The target is a HicB-like antitoxin from a bacterial toxin-antitoxin system in Paracoccaceae, possibly a single domain of it. The binder is a nanobody of 121 residues, numbered sequentially along the chain and not by an antibody scheme.

Target sequence: MEYIYSVLIDKNSGSWTARCPAMEEFGARTGGETKEEALTHLHGILLMILLDLEEKELAIPTDKMVLNGAKITINTGTE

Starting design: QVQLQESGGGLVQAGGSLRLSCAASGRTDSINRMGWFRQAPGKEREFVAAIWVDDGYSNYADSVKGRFTISRDNAKNTVYLQMNSLKPEDTAVYYCAAVQSDLVIRKRAYWGQGTQVTVSS

Structure prediction before any mutation:
Amino acid sequence: MEYIYSVLIDKNSGSWTARCPAMEEFGARTGGETKEEALTHLHGILLMILLDLEEKELAIPTDKMVLNGAKITINTGTE
Amino acid sequence: QVQLQESGGGLVQAGGSLRLSCAASGRTDSINRMGWFRQAPGKEREFVAAIWVDDGYSNYADSVKGRFTISRDNAKNTVYLQMNSLKPEDTAVYYCAAVQSDLVIRKRAYWGQGTQVTVSS
């Protein structure tokens, strides 16, 4: 399945943070030395969480839209 | 197929430490992330920590940050979770997870059987 979430990206103290508000309670906040690294790591965490939720047939969090945020697409490959 | 085997769980007093291990076997060459989830009695399974195989990046849930450390043995497809300053709320069954990702093949997560960690006050 394909999931689309809003993300926020910030630079703090010389590093980058990427977070997904819809899934932050599940650990969807990551870092990196570049914006791209932080987003790559966030994609990986979101994928792990979504695969777990799909396997357990639990509710998938609804996107929390953010002003001036970016979007991230996660494809689990399941139908 | 990927098989995951956890070890190292047990009973420990609050403030103590435990080290969990998870060995991956089978078709391990496409594993790109490994990590730990936990499930406390009456709660949903929750993310604890993950490590990326290629760059070694580690990520933690806020509740364990600063107390738990995930690491990987490059030669053995084994990840470890060092748990320090344990609290009763860390009591749970801990599950190892591995994500196998190939652009040609459907992404898949594998789960271990779980290992019980009990922290007494």

Every structure and binding outcome here comes from a computer model, and none has been measured.

The starting design lies across a target helix bearing H41, G44, I45, L47, M48, L51 and D52. The binder's framework residues F37 and F47 rest against this helix, while its R45 forms a salt bridge with target D52. CDR2 reaches target H41 and the strand around G31, and CDR3 meets target L47, L51 and the stretch from N75 onward.

Does G35R/R108Y make the binder bind better? G35 in CDR1 only grazes target M48, and R108 in CDR3 only grazes target L51.

No, predicted binding is far worse, and the model cannot place the binder with confidence. An arginine may not fit where glycine sits so close to the helix, though this trial cannot separate the two mutations.

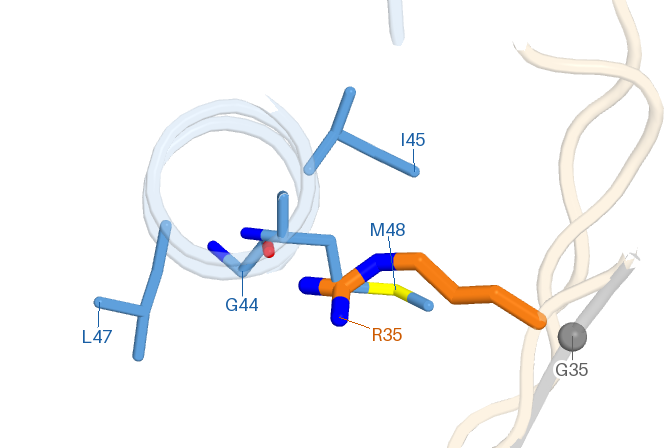
G35R laid onto the earlier pose near target G44, I45, L47 and M48, with the old side chain gray, the new one orange and target residues blue. These views use one predicted model apiece and draw its polar contacts as dashes; the text follows the consensus of the predictions, so the two can differ.

Does R33N/W52N reduce binding? R33 in CDR1 lies against target G44 and M48, and W52 in CDR2 covers target H41, G44 and I45.

No, it increases predicted binding, and this becomes the running best. N33 only brushes the helix and N52 keeps contact with target H41, while binder F37 gains target I49 and binder D55 is no longer close to the like-charged target E37. Shedding bulk may let the binder settle more comfortably, but the credit belongs to the pair.

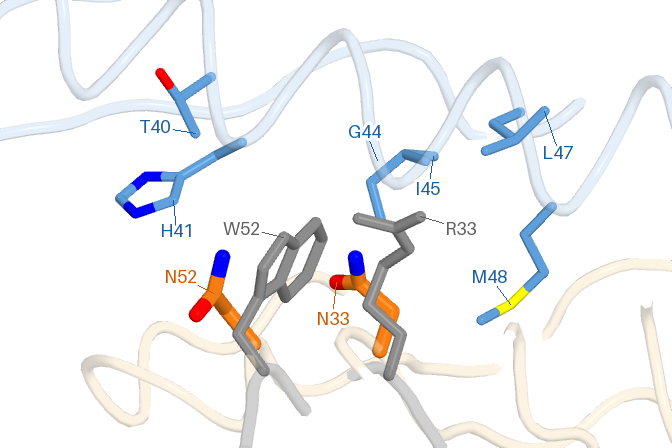
R33N and W52N beside target H41, G44, I45 and M48.

Does N33S give better affinity than the running best? N33 makes only light contact with target G44 and M48.

No, predicted affinity is much poorer. S33 brushes only target M48, and binder D55 stops packing against target H41. These small contact changes do not explain so large a drop, but smaller is evidently not always better here.

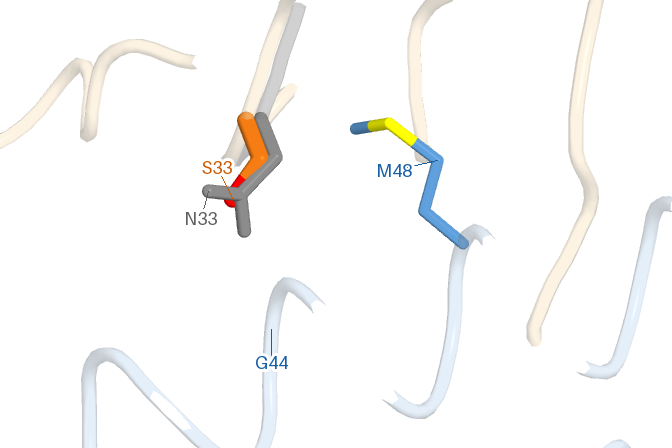
N33S beside target G44 and M48.

Is G35V/A50M/R106Y/K107T bad news for binding? G35 and CDR2's A50 both face target M48. In CDR3, R106 skims target T76 and G77, while K107 lies on target L47, L51 and T76 and shares a backbone hydrogen bond with T76.

Yes, the prediction is far worse, with no reliable pose. Enlarging both 35 and 50 could crowd target M48, and threonine lacks lysine's reach, but any of the four could be responsible.

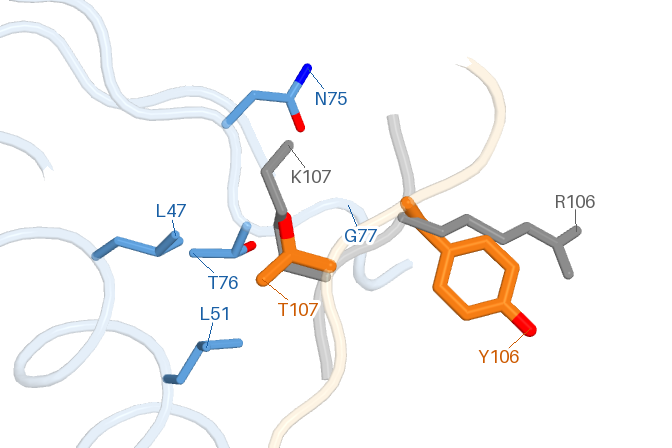
R106Y and K107T near target L47, L51, N75, T76 and G77.

Which way does binding move with M34L/D55H/Y57L/V104S? M34 in CDR1 grazes target M48, and V104 in CDR3 has no lasting contact. In CDR2, D55 hydrogen-bonds to target H41, and Y57 lies on target G31 and H41 while hydrogen-bonding to the G31 backbone.

Predicted binding moves sharply downward, and the model finds no convincing pose. Replacing two hydrogen-bonding residues of CDR2 at once is a plausible cause.

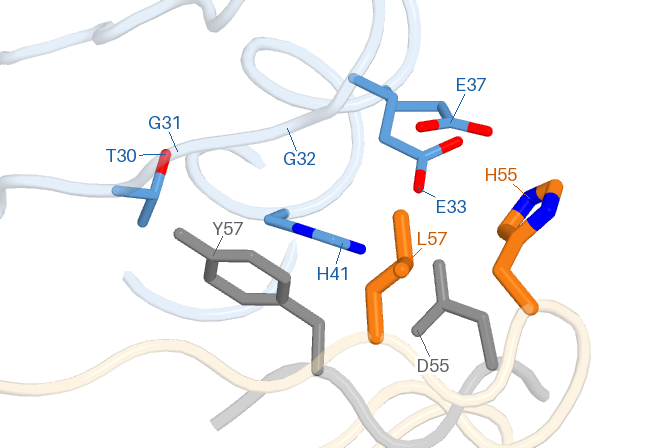
D55H and Y57L near target T30, G31, E37 and H41.

Does V99I/I105V make the binder bind better? Both sit in CDR3, where V99 nestles against target L47, M48 and L51, and I105 just reaches target G77.

No, predicted binding is worse. I99 touches the same residues as valine, and V105 loses steady contact. The extra carbon at 99 may fit less well, or the shorter 105 may be the cost.

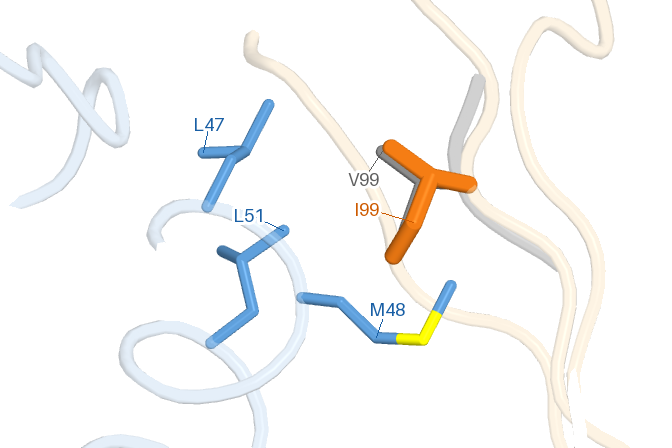
V99I against target L47, M48 and L51.

Does D55T/V99L/V104I/R106E reduce binding? D55 bonds to and rests on target H41, and V99 meets target L47, M48 and L51. V104 makes no steady contact, and R106 skims target T76 and G77.

Yes, it greatly reduces predicted binding. T55 keeps the hydrogen bond but not the packing, L99 trades target L51 for G44, and neither I104 nor E106 holds a contact. Binder F37, E44 and A50 also lose contacts, which suggests a disturbed fit along the helix.

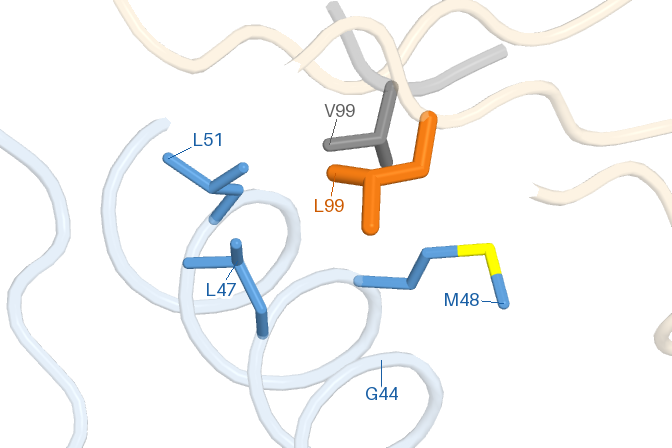
V99L among target G44, L47, M48 and L51.

Does N33D/D55R/Y57K/N59I give better affinity than the running best? N33 brushes target G44 and M48, D55 and Y57 hydrogen-bond to target H41 and G31 respectively, and N59 in CDR2 rests on target T30 and I45.

No, predicted affinity is far poorer, and no dependable pose emerges. Much of CDR2's binding surface changes at once, and a charge arrives beside the nonpolar part of the helix, so several causes are possible.

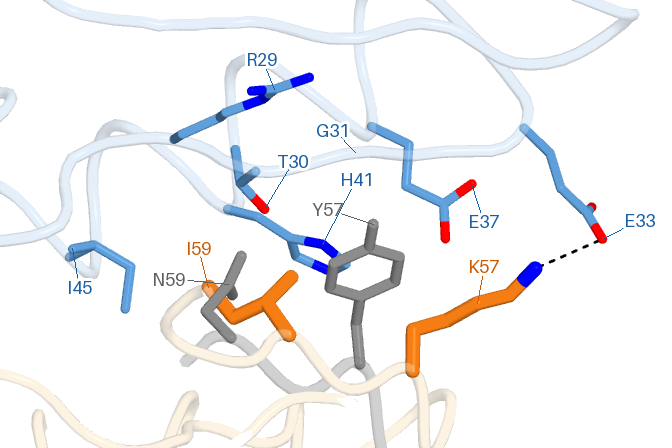
Y57K and N59I near target R29, T30, G31, H41 and I45.

Is N33V/D55R/I105Y/K107Y bad news for binding? N33 lightly touches the helix, D55 bonds to target H41, I105 grazes target G77, and K107 spans target L47, L51 and T76.

Yes, modelled binding is far worse, and the pose shifts. V33 meets target M48, but R55 has no steady partner, Y105 only skims target N75, and Y107 keeps just target L47. Binder Y57 also loses its bond to target G31, so weakened holds in both CDR2 and CDR3 probably contribute.

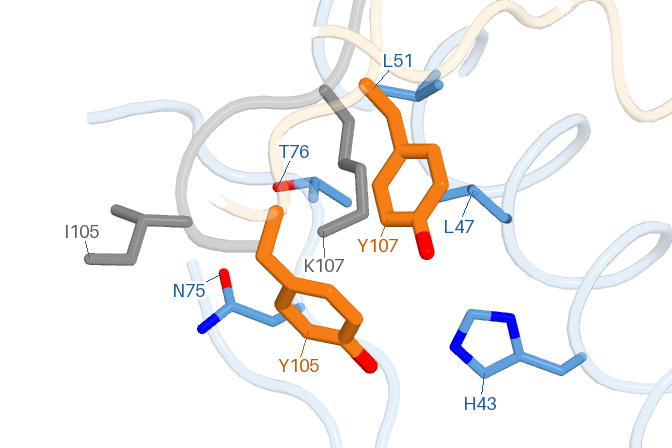
I105Y and K107Y near target L47, L51, N75 and T76.

Which way does binding move with Y57W/V99Y/V104A/R108I? Y57 engages target G31 and H41, V99 touches target L47, M48 and L51, V104 has no stable contact, and R108 grazes target L51.

Predicted binding moves downward. W57 still covers target G31 and H41 but lacks the hydrogen bond, Y99 retains only target M48, and A104 and I108 hold no contact. The larger rings seem to fit less well, though neither is tested alone.

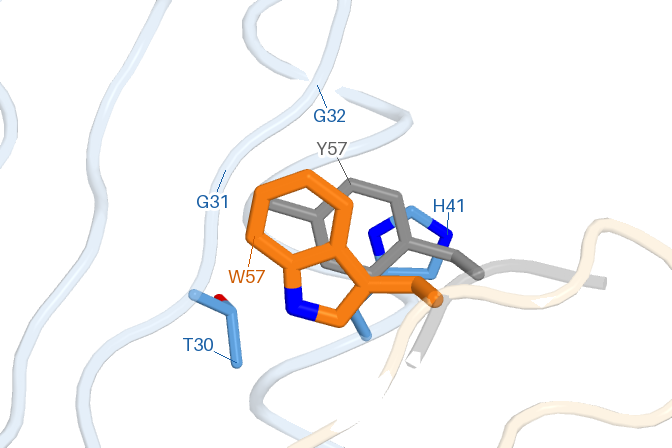
Y57W beside target T30, G31, G32 and H41.

Does N52S make the binder bind better? N52 in CDR2 rests against target H41.

No, binding is predicted to be worse. S52 has no steady contact, binder A50 leaves target M48, and binder K107 loses its backbone bond to target T76. Serine is probably too short to reach the histidine.

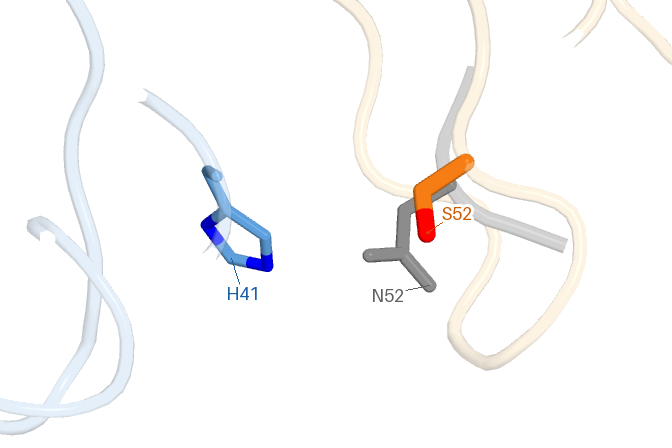
N52S beside target H41.

Does N52A/K107E reduce binding? N52 touches target H41, while K107 lies along target L47, L51 and T76, with its backbone bonded to T76.

Yes, predicted binding falls a long way. A52 hardly reaches target H41, E107 keeps only target L47, and binder D55 again sits near the like-charged target E37. Both new side chains are shorter, which may loosen two separate parts of the interface.

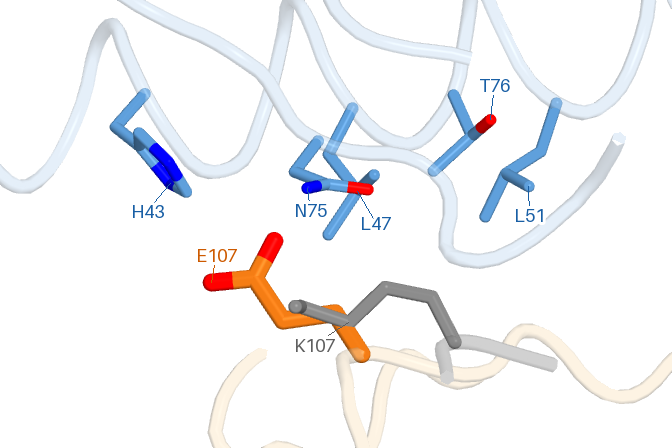
K107E near target H43, L47, L51, N75 and T76.

Does K107E alone give better affinity than the running best? It replaces the same lysine on target L47, L51 and T76, but leaves binder N52 in place.

No, predicted affinity is poorer. E107 again touches only target L47, and the backbone bond is gone. Lysine's long hydrocarbon stem probably suits these leucines better than a shorter acid does. The drop is milder than in the previous trial, suggesting that N52A carries its own cost.

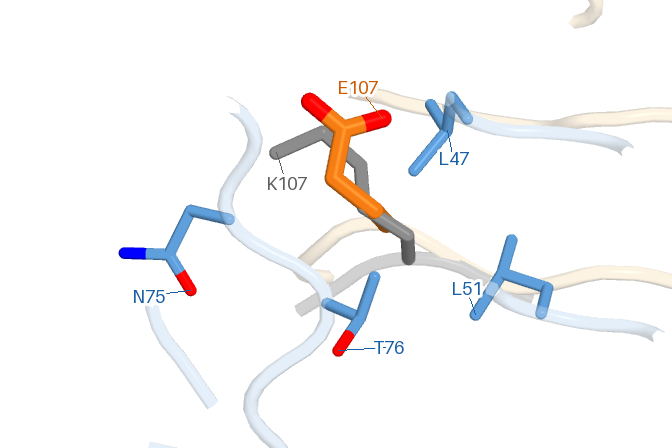
K107E near target L47, L51, N75 and T76.

Is M34V/I105G bad news for binding? M34 grazes target M48, and I105 grazes target G77.

Yes, predicted binding is worse. V34 still brushes target M48, and G105 has no steady contact. Binder N33 and N59 gain contacts while F37 loses target I49, so the contacts give no clear explanation. M34 normally points into a nanobody's core, so the effect could be indirect.

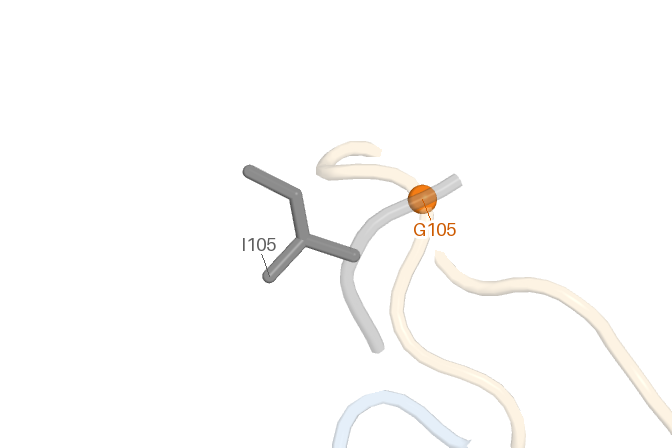
I105G, with the old binder laid onto the new pose and no target residue close enough to draw.

Which way does binding move with N33F/G35N/Y57F/R106K? N33 and G35 lightly touch target M48, Y57 bonds to the backbone of target G31, and R106 skims target T76 and G77.

The prediction moves steeply downward, leaving no trustworthy pose. Phenylalanine lacks tyrosine's hydrogen-bonding hydroxyl, and added bulk at 33 and 35 may crowd the helix, but their shares are unknown.

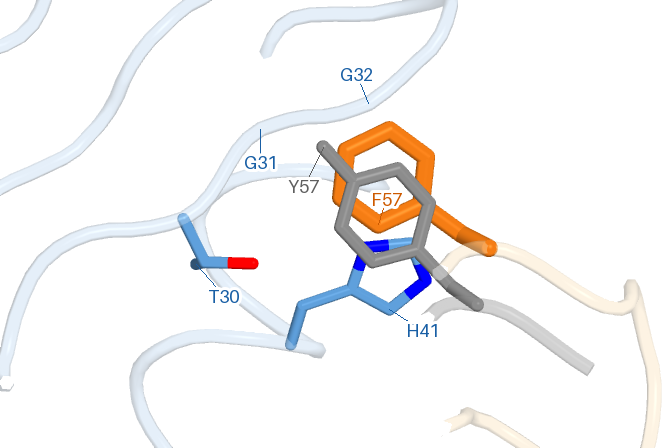
Y57F beside target T30, G31, G32 and H41.

Does S58A make the binder bind better? S58 in CDR2 has no steady contact with the target.

Yes, predicted binding goes up, and this becomes the running best. A58 makes no steady contact either. Its neighbour Y57 gains target G32, while binder F47 loses target I45 and binder K107 loses its backbone bond. The contacts do not settle the reason, although alanine may subtly adjust how CDR2 lies.

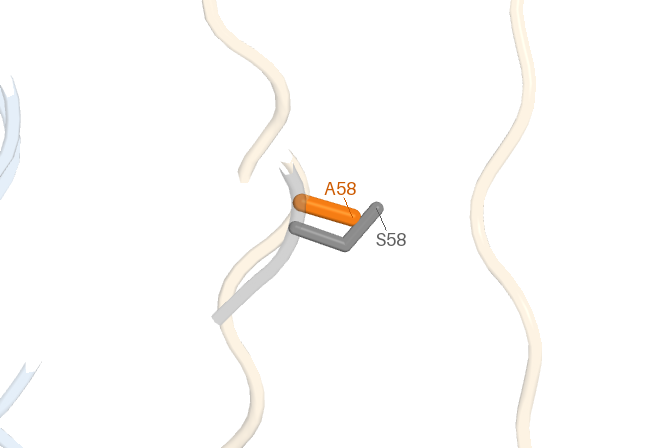
S58A, with no target residue close enough to draw.

Does V53W/D102L/V104G/A109L reduce binding? V53 in CDR2 and D102 and V104 in CDR3 have no lasting contacts, while A109 in CDR3 touches target L51.

No, it increases predicted binding, and all four mutations join the running best. L109 covers target D52 as well as L51, and the other three stay out of steady contact. Binder N33 settles on target M48, F47 regains target I45, and N59 bonds to the target G27 backbone. Leucine's longer reach is an appealing explanation, but the other mutations may help by shaping the loops.

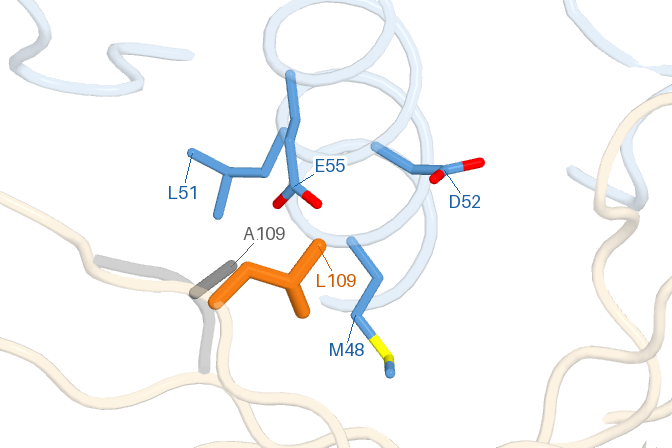
A109L beside target M48, L51, D52 and E55.

Does Y57R give better affinity than the running best? Y57 now lies over target G31, G32 and H41 and hydrogen-bonds to the G31 backbone.

No, predicted affinity is far poorer. R57 barely reaches target H41, and binder N59 and I105 lose their packing on target T30 and G77. Glycines leave a flat, exposed surface, which probably suits tyrosine's ring and hydroxyl better than a flexible, charged chain.

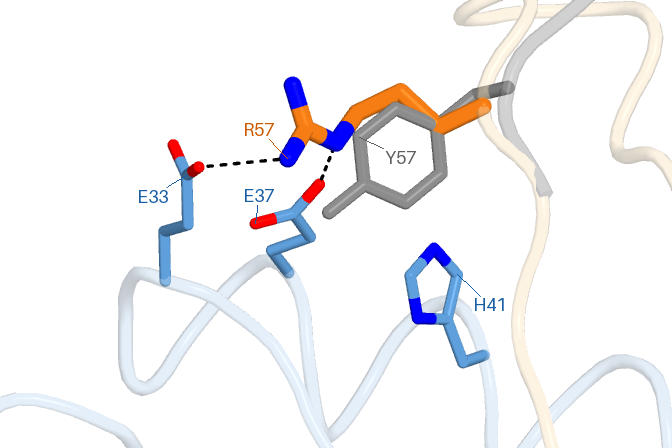
Y57R near target E33, E37 and H41, with the old binder laid onto the new pose.

The best design overall carries R33N/W52N/V53W/S58A/D102L/V104G/A109L. It is predicted to bind far better than the start, and the model is confident in its interface.

Final design: QVQLQESGGGLVQAGGSLRLSCAASGRTDSINNMGWFRQAPGKEREFVAAINWDDGYANYADSVKGRFTISRDNAKNTVYLQMNSLKPEDTAVYYCAAVQSLLGIRKRLYWGQGTQVTVSS

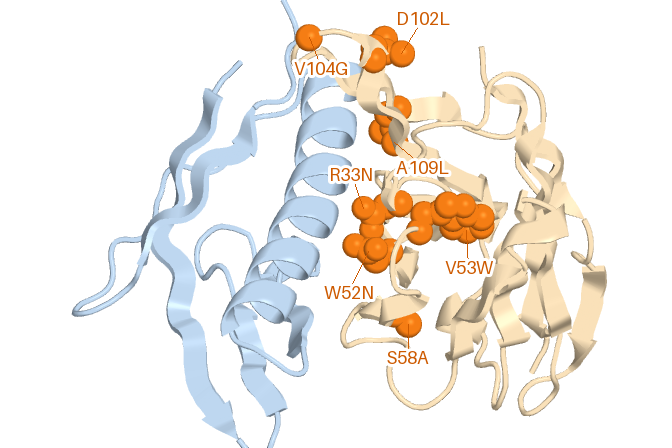
The whole final complex, with the target pale blue, the binder pale orange and side chains that differ from the start as orange spheres.

The predictions favor a close, largely nonpolar fit around target I45, L47, M48 and L51. The binder supplies it with aromatic F37 and F47, small A50, compact V99, the long stem of K107 and leucine at 109. At the helix's acidic end, binder R45 forms salt bridges with target D52 and E55, and binder W111 hydrogen-bonds to E55, though these framework residues are never varied.

Toward target H41 and the neighbouring strand, the predictions favor precisely sized polar groups: binder N52 and D55 against the histidine, Y57 across the glycines, and N59 bonding to target G27, R29 and T30. They also favor asparagine at binder position 33 and alanine at 58.

They disfavor serine at binder positions 33 or 52, arginine at 57 and glutamate at 107, each tested alone. Enlarging binder G35 or V99, or replacing D55, also accompanies poorer predicted binding every time, but only alongside other mutations, so those cautions are less certain.